# Tuning a nanobody against GTP-dependent dephospho-CoA kinase

The target, GTP-dependent dephospho-CoA kinase from Thermoproteaceae: MSETNHPRLILRSKRARALMALPFAISIPRDPPDSIMIARELFNDFKLSIIATVGDVVSLNVATYWRRPDLRVIDLNTRRGTVIQHSDMDGVVYRVRNERSTLSYESFNIMRSAYANVLSGNRVTIIVDGEEDLLAIPAVLEAPGNTGILYGLYTGYLVLIPAVNEYKILMLKLLTLLDRDECETLRNCNSVNNYGWKNS

The starting nanobody, numbered sequentially rather than by an antibody scheme: QVQLVESGGGLVQAGGSLRLSCAASGFTISIYINAWYRQAPGKQRELVAAILPSGRTLYADFVKGRFTISRGNAKNTVYLQMNSLSVEDTAVYYCATFRPTGPLLEPDYWGQGTQVTVSS

In silico complex, binder last:
């Protein structure tokens, strides 16, 4: 195949954003530091020993109030306003391009390699050129079962997904169910609440 | 044109084995999430197994180590090896792909299904 055969798995932003907006996992409706302390207790309850964070703010908060995540996914593009600095950039660093509203197959391969490095005792940072929050999907699906994935909702709440088989299966099932009806029902999928797709 | 075609179903006695195949044309399966689903009469369709682009596999709890999903990239085919079959495994088995959707018109692809019947 030629180079025009794009090497990425493209989940449409509506499906992926709808999945990540659903409260199908554990939502912690507190501000840091309380949210981080609650997440730590839940890690103990679920016997989770690997911390994976998706997002600059959650990555900084976990490092500040608990410990450096074993895996963190952050972006190169600072949100408009203040640049968030992450200390301690040692360890293994991956860079991935993830264009807005896409999720490439290479993100799955990079995530699998990232977790292999975590299991070897390394701290891992994935720097995303583009939109990093969709990487929560491979961050869950590729994770060892003793991993907790933390990311933030648009509401400001912290979400914990234990990477146990039940949550992985549920994520795949929701991806199957969410795609067609929401997009076809909403003829122009970009005109919903909050400037963008429906629940983001 | 994109197509998924399942084969390898049939009648088998309890305790036996079958290998299902899902041949894909019109796209490269290895860059997508591929899955097997099944549906027994009067029941809802349920996930059986999935394989990620990375090669990682996921299984429903009822599989209990009896089934193995795999992918043959040279043949652009997804397989389901089913061992230790019981009557409860009787169903139509469907291959599915979570592929990139176009702006509004690229849904997931499903095969037509292949019947698996397990007799005691």
């Amino acid at each position: 195949m030629s180079e025009t055969n794009h090497p990425r798995l493209i989940l449409r932003s509506k499906r992926a954003r709808a999945l990540m907006a659903l409260p199908f996992a554990i939502s912690i409706p507190r501000d840091p530091p309380d949210s981080i302390m609650i997440a730590r207790e839940l890690f103990n309850d679920f016997k989770l020993s690997i911390i994976a964070t998706v997002g600059d703010v959650v990555s900084l908060n976990v490092a500040t109030y608990w410990r450096r995540p074993d895996l963190r996914v952050i972006d190169l593009n600072t949100r408009r306003g203040t640049v968030i600095q992450h200390s301690d950039m040692d360890g293994v660093v991956y860079r991935v391009r993830n264009e807005r509203s896409t999720l490439s197959y290479e993100s799955f391969n990079i995530m699998r390699s990232a977790y292999a490095n975590v299991l070897s005792g390394n701290r891992v940072t994935i720097i995303v050129d583009g939109e990093e929050d969709l990487l929560a999907i491979p961050a869950v699906l590729e994770a060892p079962g003793n991993t907790g994935i933390l990311y933030g909702l648009y509401t400001g709440y912290l979400v914990l997904i234990p990477a146990v088989n039940e949550y992985k299966i549920l994520m795949l099932k929701l991806l199957t169910l969410l795609d067609r009806d929401e997009c076809e029902t909403l003829r122009n999928c970009n005109s919903v609440n909050n400037y963008g797709w429906k629940n983001s | 044109q994109v197509q998924l075609v399942e084969s390898g179903g049939g009648l088998v006695q309890a305790g036996g084995s079958l290998r299902l195949s899902c041949a894909a044309s019109g796209f490269t399966i290895s860059i997508y999430i591929n899955a097997w689903y099944r549906q027994a009469p009067g029941k809802q369709r349920e996930l059986v197994a999935a394989i990620l682009p990375s090669g990682r596999t996921l299984y429903a709890d009822f599989v209990k180590g009896r089934f193995t999903i795999s992918r043959g990239n040279a043949k652009n085919t997804v397989y389901l090896q089913m061992n230790s079959l019981s009557v409860e495994d009787t169903a139509v088995y469907y291959c599915a792909t979570f592929r990139p959707t176009g702006p509004l018109l690229e849904p997931d692809y499903w095969g037509q299904g292949t019947q698996v019947t397990v007799s005691s």

All structures and outcomes here are computed predictions, and none was checked by experiment.

## CDR3 and CDR1

The first design made P103I in the binder's CDR3, where the proline had no stable contact with the target. It was predicted to be harmful. The variant could not be placed reliably, so contacts offered no explanation, and the starting nanobody remained the parent.

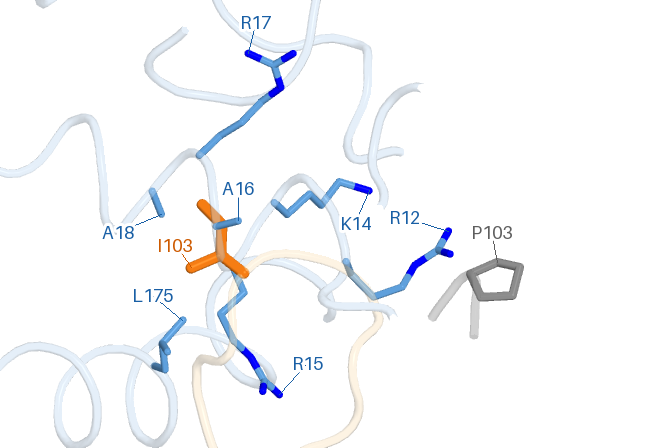
P103I overlaid on the parent's pose near target R12, R15 and L175, with the old side chain gray, the new one orange and target residues blue. Each close-up shows one of several predicted models, with close polar atoms joined by dashes; the text follows the consensus of the predictions, so the two can differ.

Next came I31V/T101R/G102S. Binder I31 in CDR1 had rested against target Y105, while in CDR3, T101 grazed target R12 and G102 made no lasting contact. The combination was predicted to be harmful and was dropped. It gave no trustworthy pose, and no single mutation could be blamed.

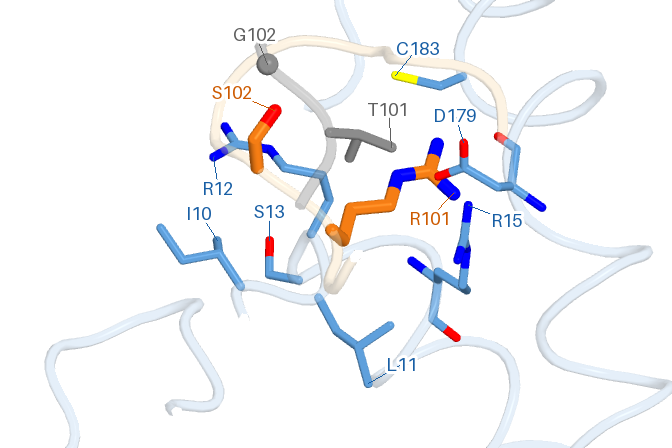
T101R and G102S overlaid on the parent's pose near target R12, R15 and D179.

## CDR2 and CDR3 along the target's helices

S54L replaced a CDR2 serine that hydrogen-bonded to target E142, lay against target R112 and bonded to that arginine through its own backbone. The mutation was predicted to be harmful and was not kept. The pose was uncertain, but leucine lacks a hydroxyl and was probably too bulky for this polar spot.

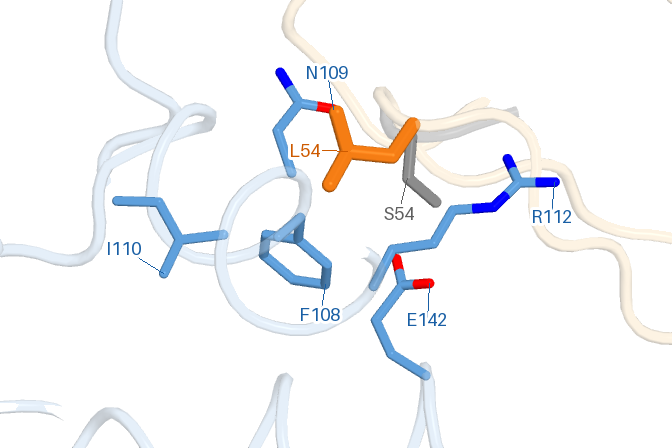
S54L overlaid on the parent's pose beside target F108, R112 and E142.

P100L changed another CDR3 proline without a stable target contact. This was predicted to be helpful, and the design became the parent. The binder shifted, and its L100 settled against target L103, I137 and L175, suggesting a gain from buried hydrophobic surface. Binder Y37, T101 and L104 also picked up target W197, Y105 and S101, respectively.

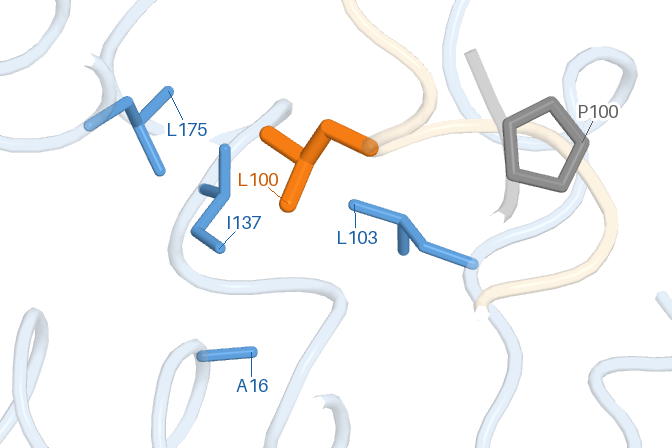
P100L among target L103, I137 and L175, with the old binder overlaid on the new pose.

In CDR2, P53R replaced a proline nestled against target Y105 and F108. It was predicted to be very harmful, so proline stayed. No reliable pose emerged, though a long, charged side chain would plausibly fit poorly where a compact ring had met aromatic ones.

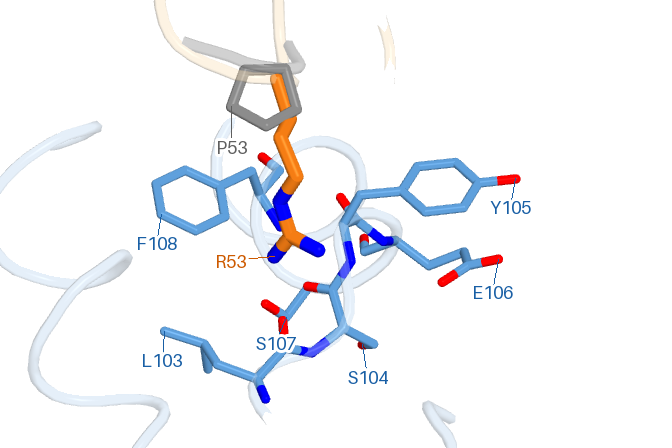
P53R overlaid on the parent's pose near target Y105 and F108.

## The length of CDR3 and neighboring CDR1

D108G removed a binder carboxylate that sat close to the like-charged target D179. The change was predicted to be harmless, with no real gain, and was not carried forward. In a shifted pose, the glycine backbone hydrogen-bonded to target D179 and binder F98 gained target L172, while binder L104 lost target T102. Gains and losses may have cancelled.

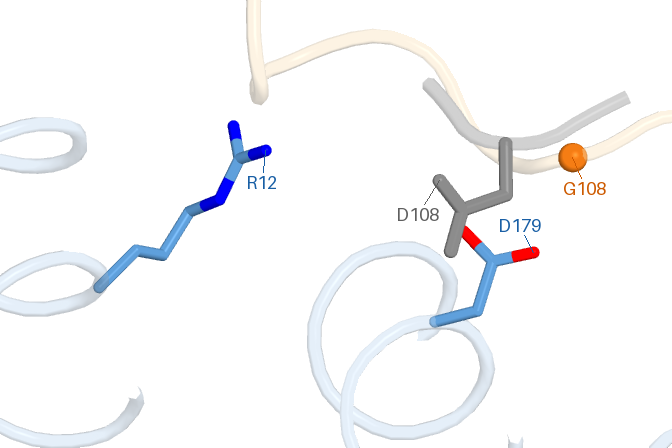
D108G with target R12 and D179.

Binder T101 lay against target Y105 and F108 in this parent, and T101V swapped its hydroxyl for a methyl group. The prediction was a harmless, neutral change, and the parent stood. Valine touched target S104 and Y105, and binder L104 again lost target T102. The hydroxyl apparently mattered little.

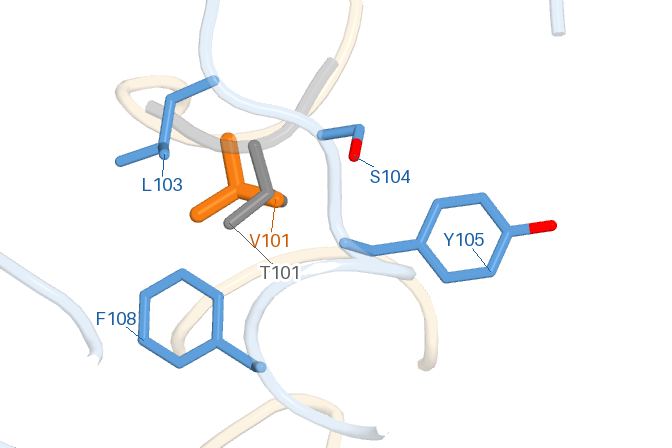
T101V beside target S104, Y105 and F108.

The next design combined P103R/L104P/D108A. Binder P103 had made no steady contact, L104 had leaned on target R12, S101 and T102, and D108 was still near target D179. Together the mutations were predicted to be helpful, and all three entered the parent.

After a shift in pose, binder R103 lay against target R100, P104 kept target R12, and A108 brushed target W197, which binder Y37 no longer reached. Binder L100 formed a backbone-to-backbone hydrogen bond with target L103, while binder F98 and W110 gained target L175 and T176, respectively. A reshaped loop and less charge repulsion were both plausible causes, but the mutations were not tested separately.

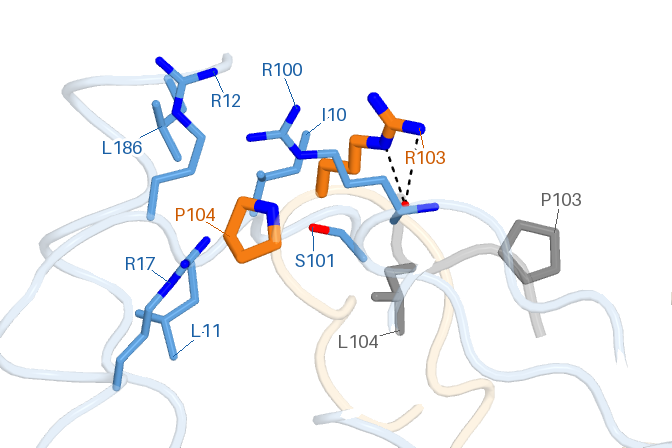
L104P and P103R near target R12, R100 and S101, with the old binder overlaid on the new pose.

I31L/R99W/G102T followed. Binder I31 had contacted target Y105, R99 had no consistent partner, and G102 skimmed target S101 and T102. This set was predicted to be harmful and was discarded. Binder L31 still reached target Y105, W99 found no partner, and T102 gained hydrogen bonds to target S101. However, the pose moved, costing binder R56 its bond to the backbone of target E142 and binder W110 its contact with target W197. Those losses may have outweighed the local gain.

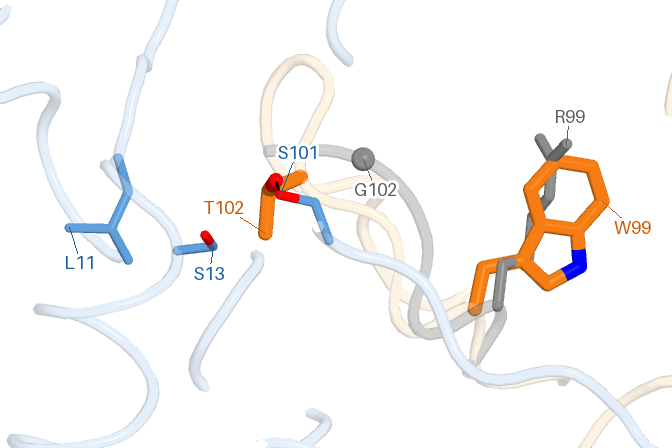
G102T and R99W with target L11, S13 and S101.

## The charged edge of CDR2

R56Y replaced a binder arginine that lay along target E142, forming a salt bridge and a hydrogen bond to its backbone, although the like-charged target K168 was close. The predicted effect was very harmful, and arginine was retained. In the shifted pose, tyrosine hydrogen-bonded to target K168 and binder P107 gained target D179, but position 56 no longer engaged target E142. Losing a flexible, positive side chain beside that glutamate was the likely cost.

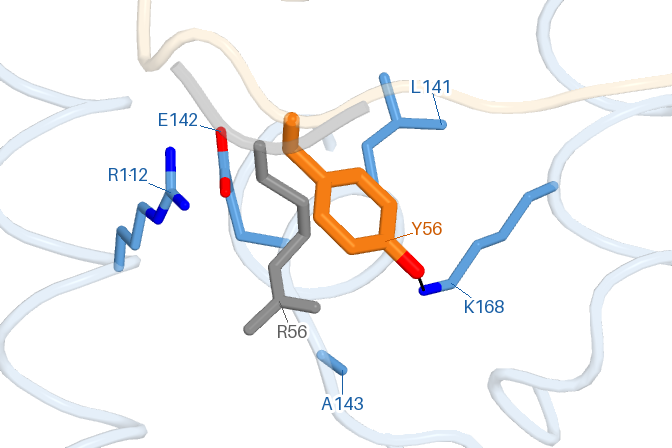
R56Y near target R112, E142 and K168.

## The first half of CDR3, with CDR1

T101Y put an aromatic ring at a binder position that by now had no steady target contact. It was predicted to be harmful, leaving the parent unchanged. The tyrosine reached target R8 and the pose shifted, but the contacts did not explain the penalty.

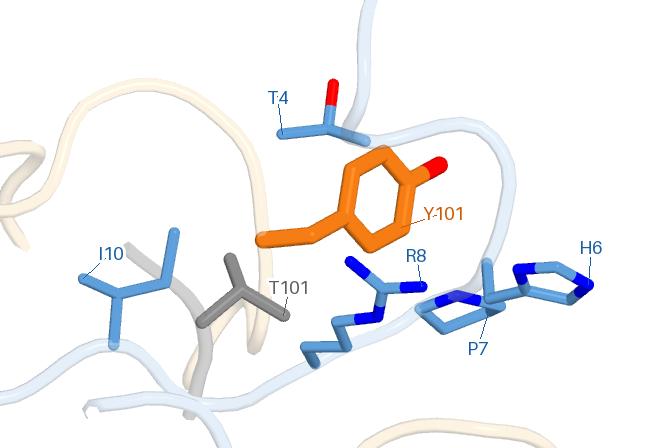
T101Y near target H6, R8 and I10.

At the base of CDR3, F98V shrank a side chain that touched target L175 and T176. Predicted to be helpful, it was carried forward. Valine kept both contacts, and as the binder resettled, its Y37 hydrogen-bonded to target T176 and met target L177, while its A50 reached target L172. Binder L100 lost target L175, and binder W110 lost target W197. The smaller residue probably let the body of the nanobody sit closer to this helix.

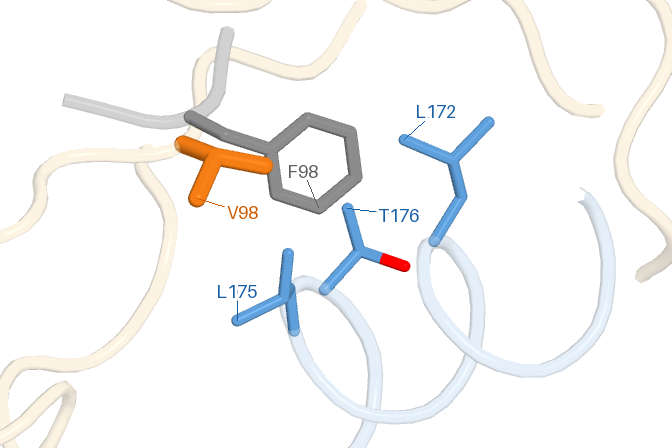
F98V against target L172, L175 and T176.

Y32S altered a CDR1 tyrosine with no stable target contact. It too was predicted to be helpful and joined the parent. Serine had no steady partner either, so the effect was presumably indirect. With the pose adjusted, binder L100 gained contact with target S104 and a backbone-to-backbone hydrogen bond with target Y105, although binder R56 came near target K168.

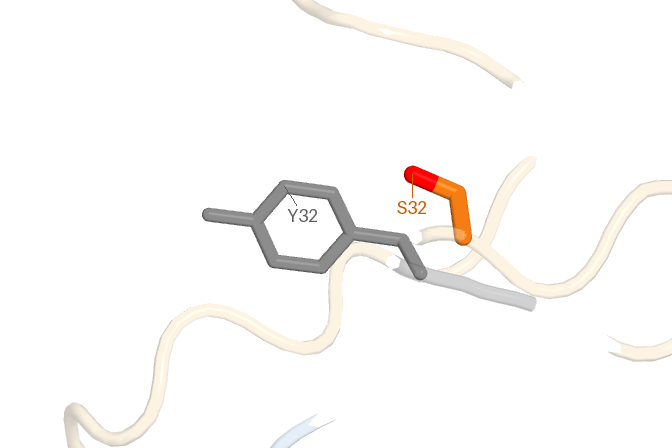
Y32S, with no target residue close enough to be drawn.

L100H replaced the binder leucine that now lay against target L103, S104, Y105 and F108 and paired with the backbone of that Y105. This mutation was predicted to be very harmful and was rejected. Histidine only brushed target D179 in the altered pose. Binder I31 lost target Y105, binder L47 lost target L172, and binder G102 lost its backbone bond to target L103. The more polar ring apparently could not anchor the loop in this hydrophobic patch.

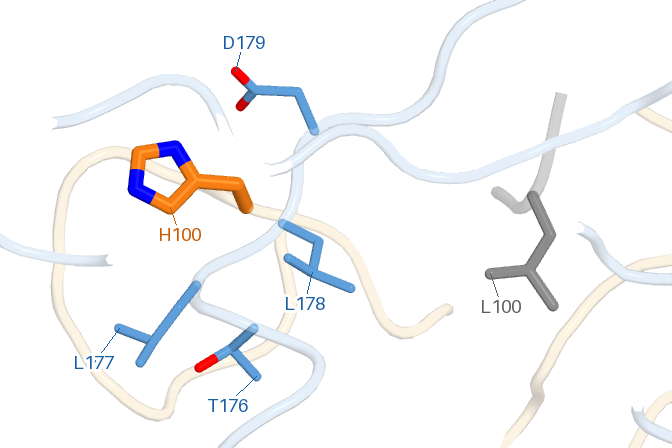
L100H near target T176 and D179, with the old binder overlaid on the new pose.

## The rim at CDR2 and CDR3

R56K exchanged the binder arginine bridging to target E142, near target R112 and K168, for another positive residue. The swap was predicted to be harmless but no improvement, so arginine stayed. Lysine lay against target L141 and E142, still near target K168, without the salt bridge or backbone hydrogen bond. Taken with R56Y, this suggested that a long, positive side chain alongside the glutamate mattered more than those particular bonds.

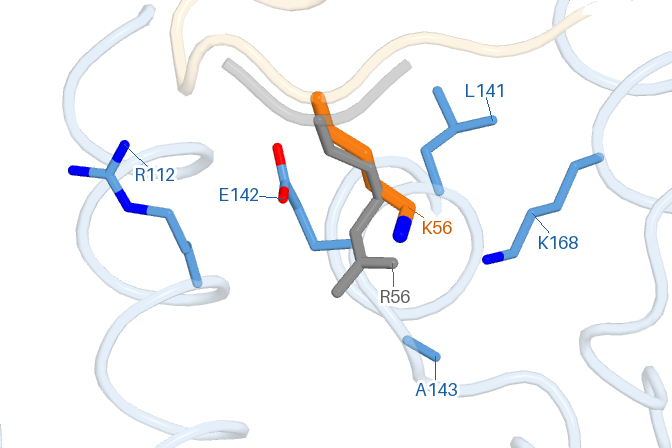
R56K beside target L141, E142 and K168.

T101Y was then tried on the newer parent, whose threonine just grazed target L103. Here it was predicted to be harmless, making little difference, and was not adopted. Tyrosine likewise only grazed target L103. Binder L105 gained target R15, while binder G102 lost its backbone bond to target L103. The contrast with the earlier attempt suggested that this position's tolerance depended on how the loop was seated.

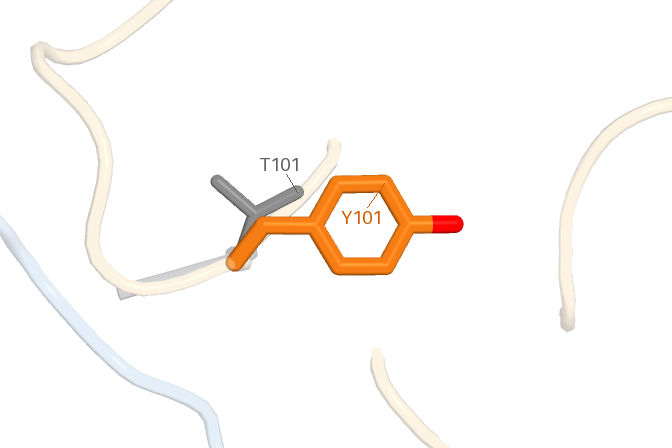
T101Y, with no target residue close enough to be drawn.

## What this target wants from a binder

The best design carried Y32S/F98V/P100L/P103R/L104P/D108A and was predicted to be far better than the start, with a confidently modelled interface.

Its sequence: QVQLVESGGGLVQAGGSLRLSCAASGFTISISINAWYRQAPGKQRELVAAILPSGRTLYADFVKGRFTISRGNAKNTVYLQMNSLSVEDTAVYYCATVRLTGRPLEPAYWGQGTQVTVSS

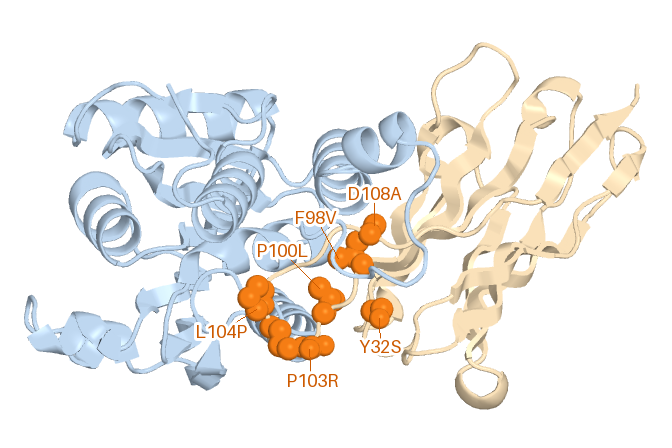
The whole final complex, with the target pale blue, the binder pale orange and side chains that differ from the start as orange spheres.

The predictions favored nonpolar side chains over target Y105 and F108, supplied by binder I31, I33, L52, P53 and L100. Leucine at 100 did better than proline and far better than histidine. Alongside it, the backbones of binder L100, G102 and L105 paired with target Y105, L103 and S101, respectively.

Against the target helix bearing I169, L172, L175 and T176, the models preferred a compact valine to phenylalanine at binder position 98, with binder L47, A50, L58 and W110 providing packing and Y37 a hydrogen bond. Around target R112 and E142, they favored a small, polar residue at binder position 54 and arginine or lysine at 56. Serine was preferred to tyrosine at binder position 32, while P103R/L104P/D108A was supported only as a set.

The mutations the predictions most strongly disfavored were P53R and L100H, which brought charge or polarity to the aromatic patch, and R56Y, which took the positive side chain away from target E142. Added bulk through S54L, P103I or T101Y brought no predicted benefit and usually a cost.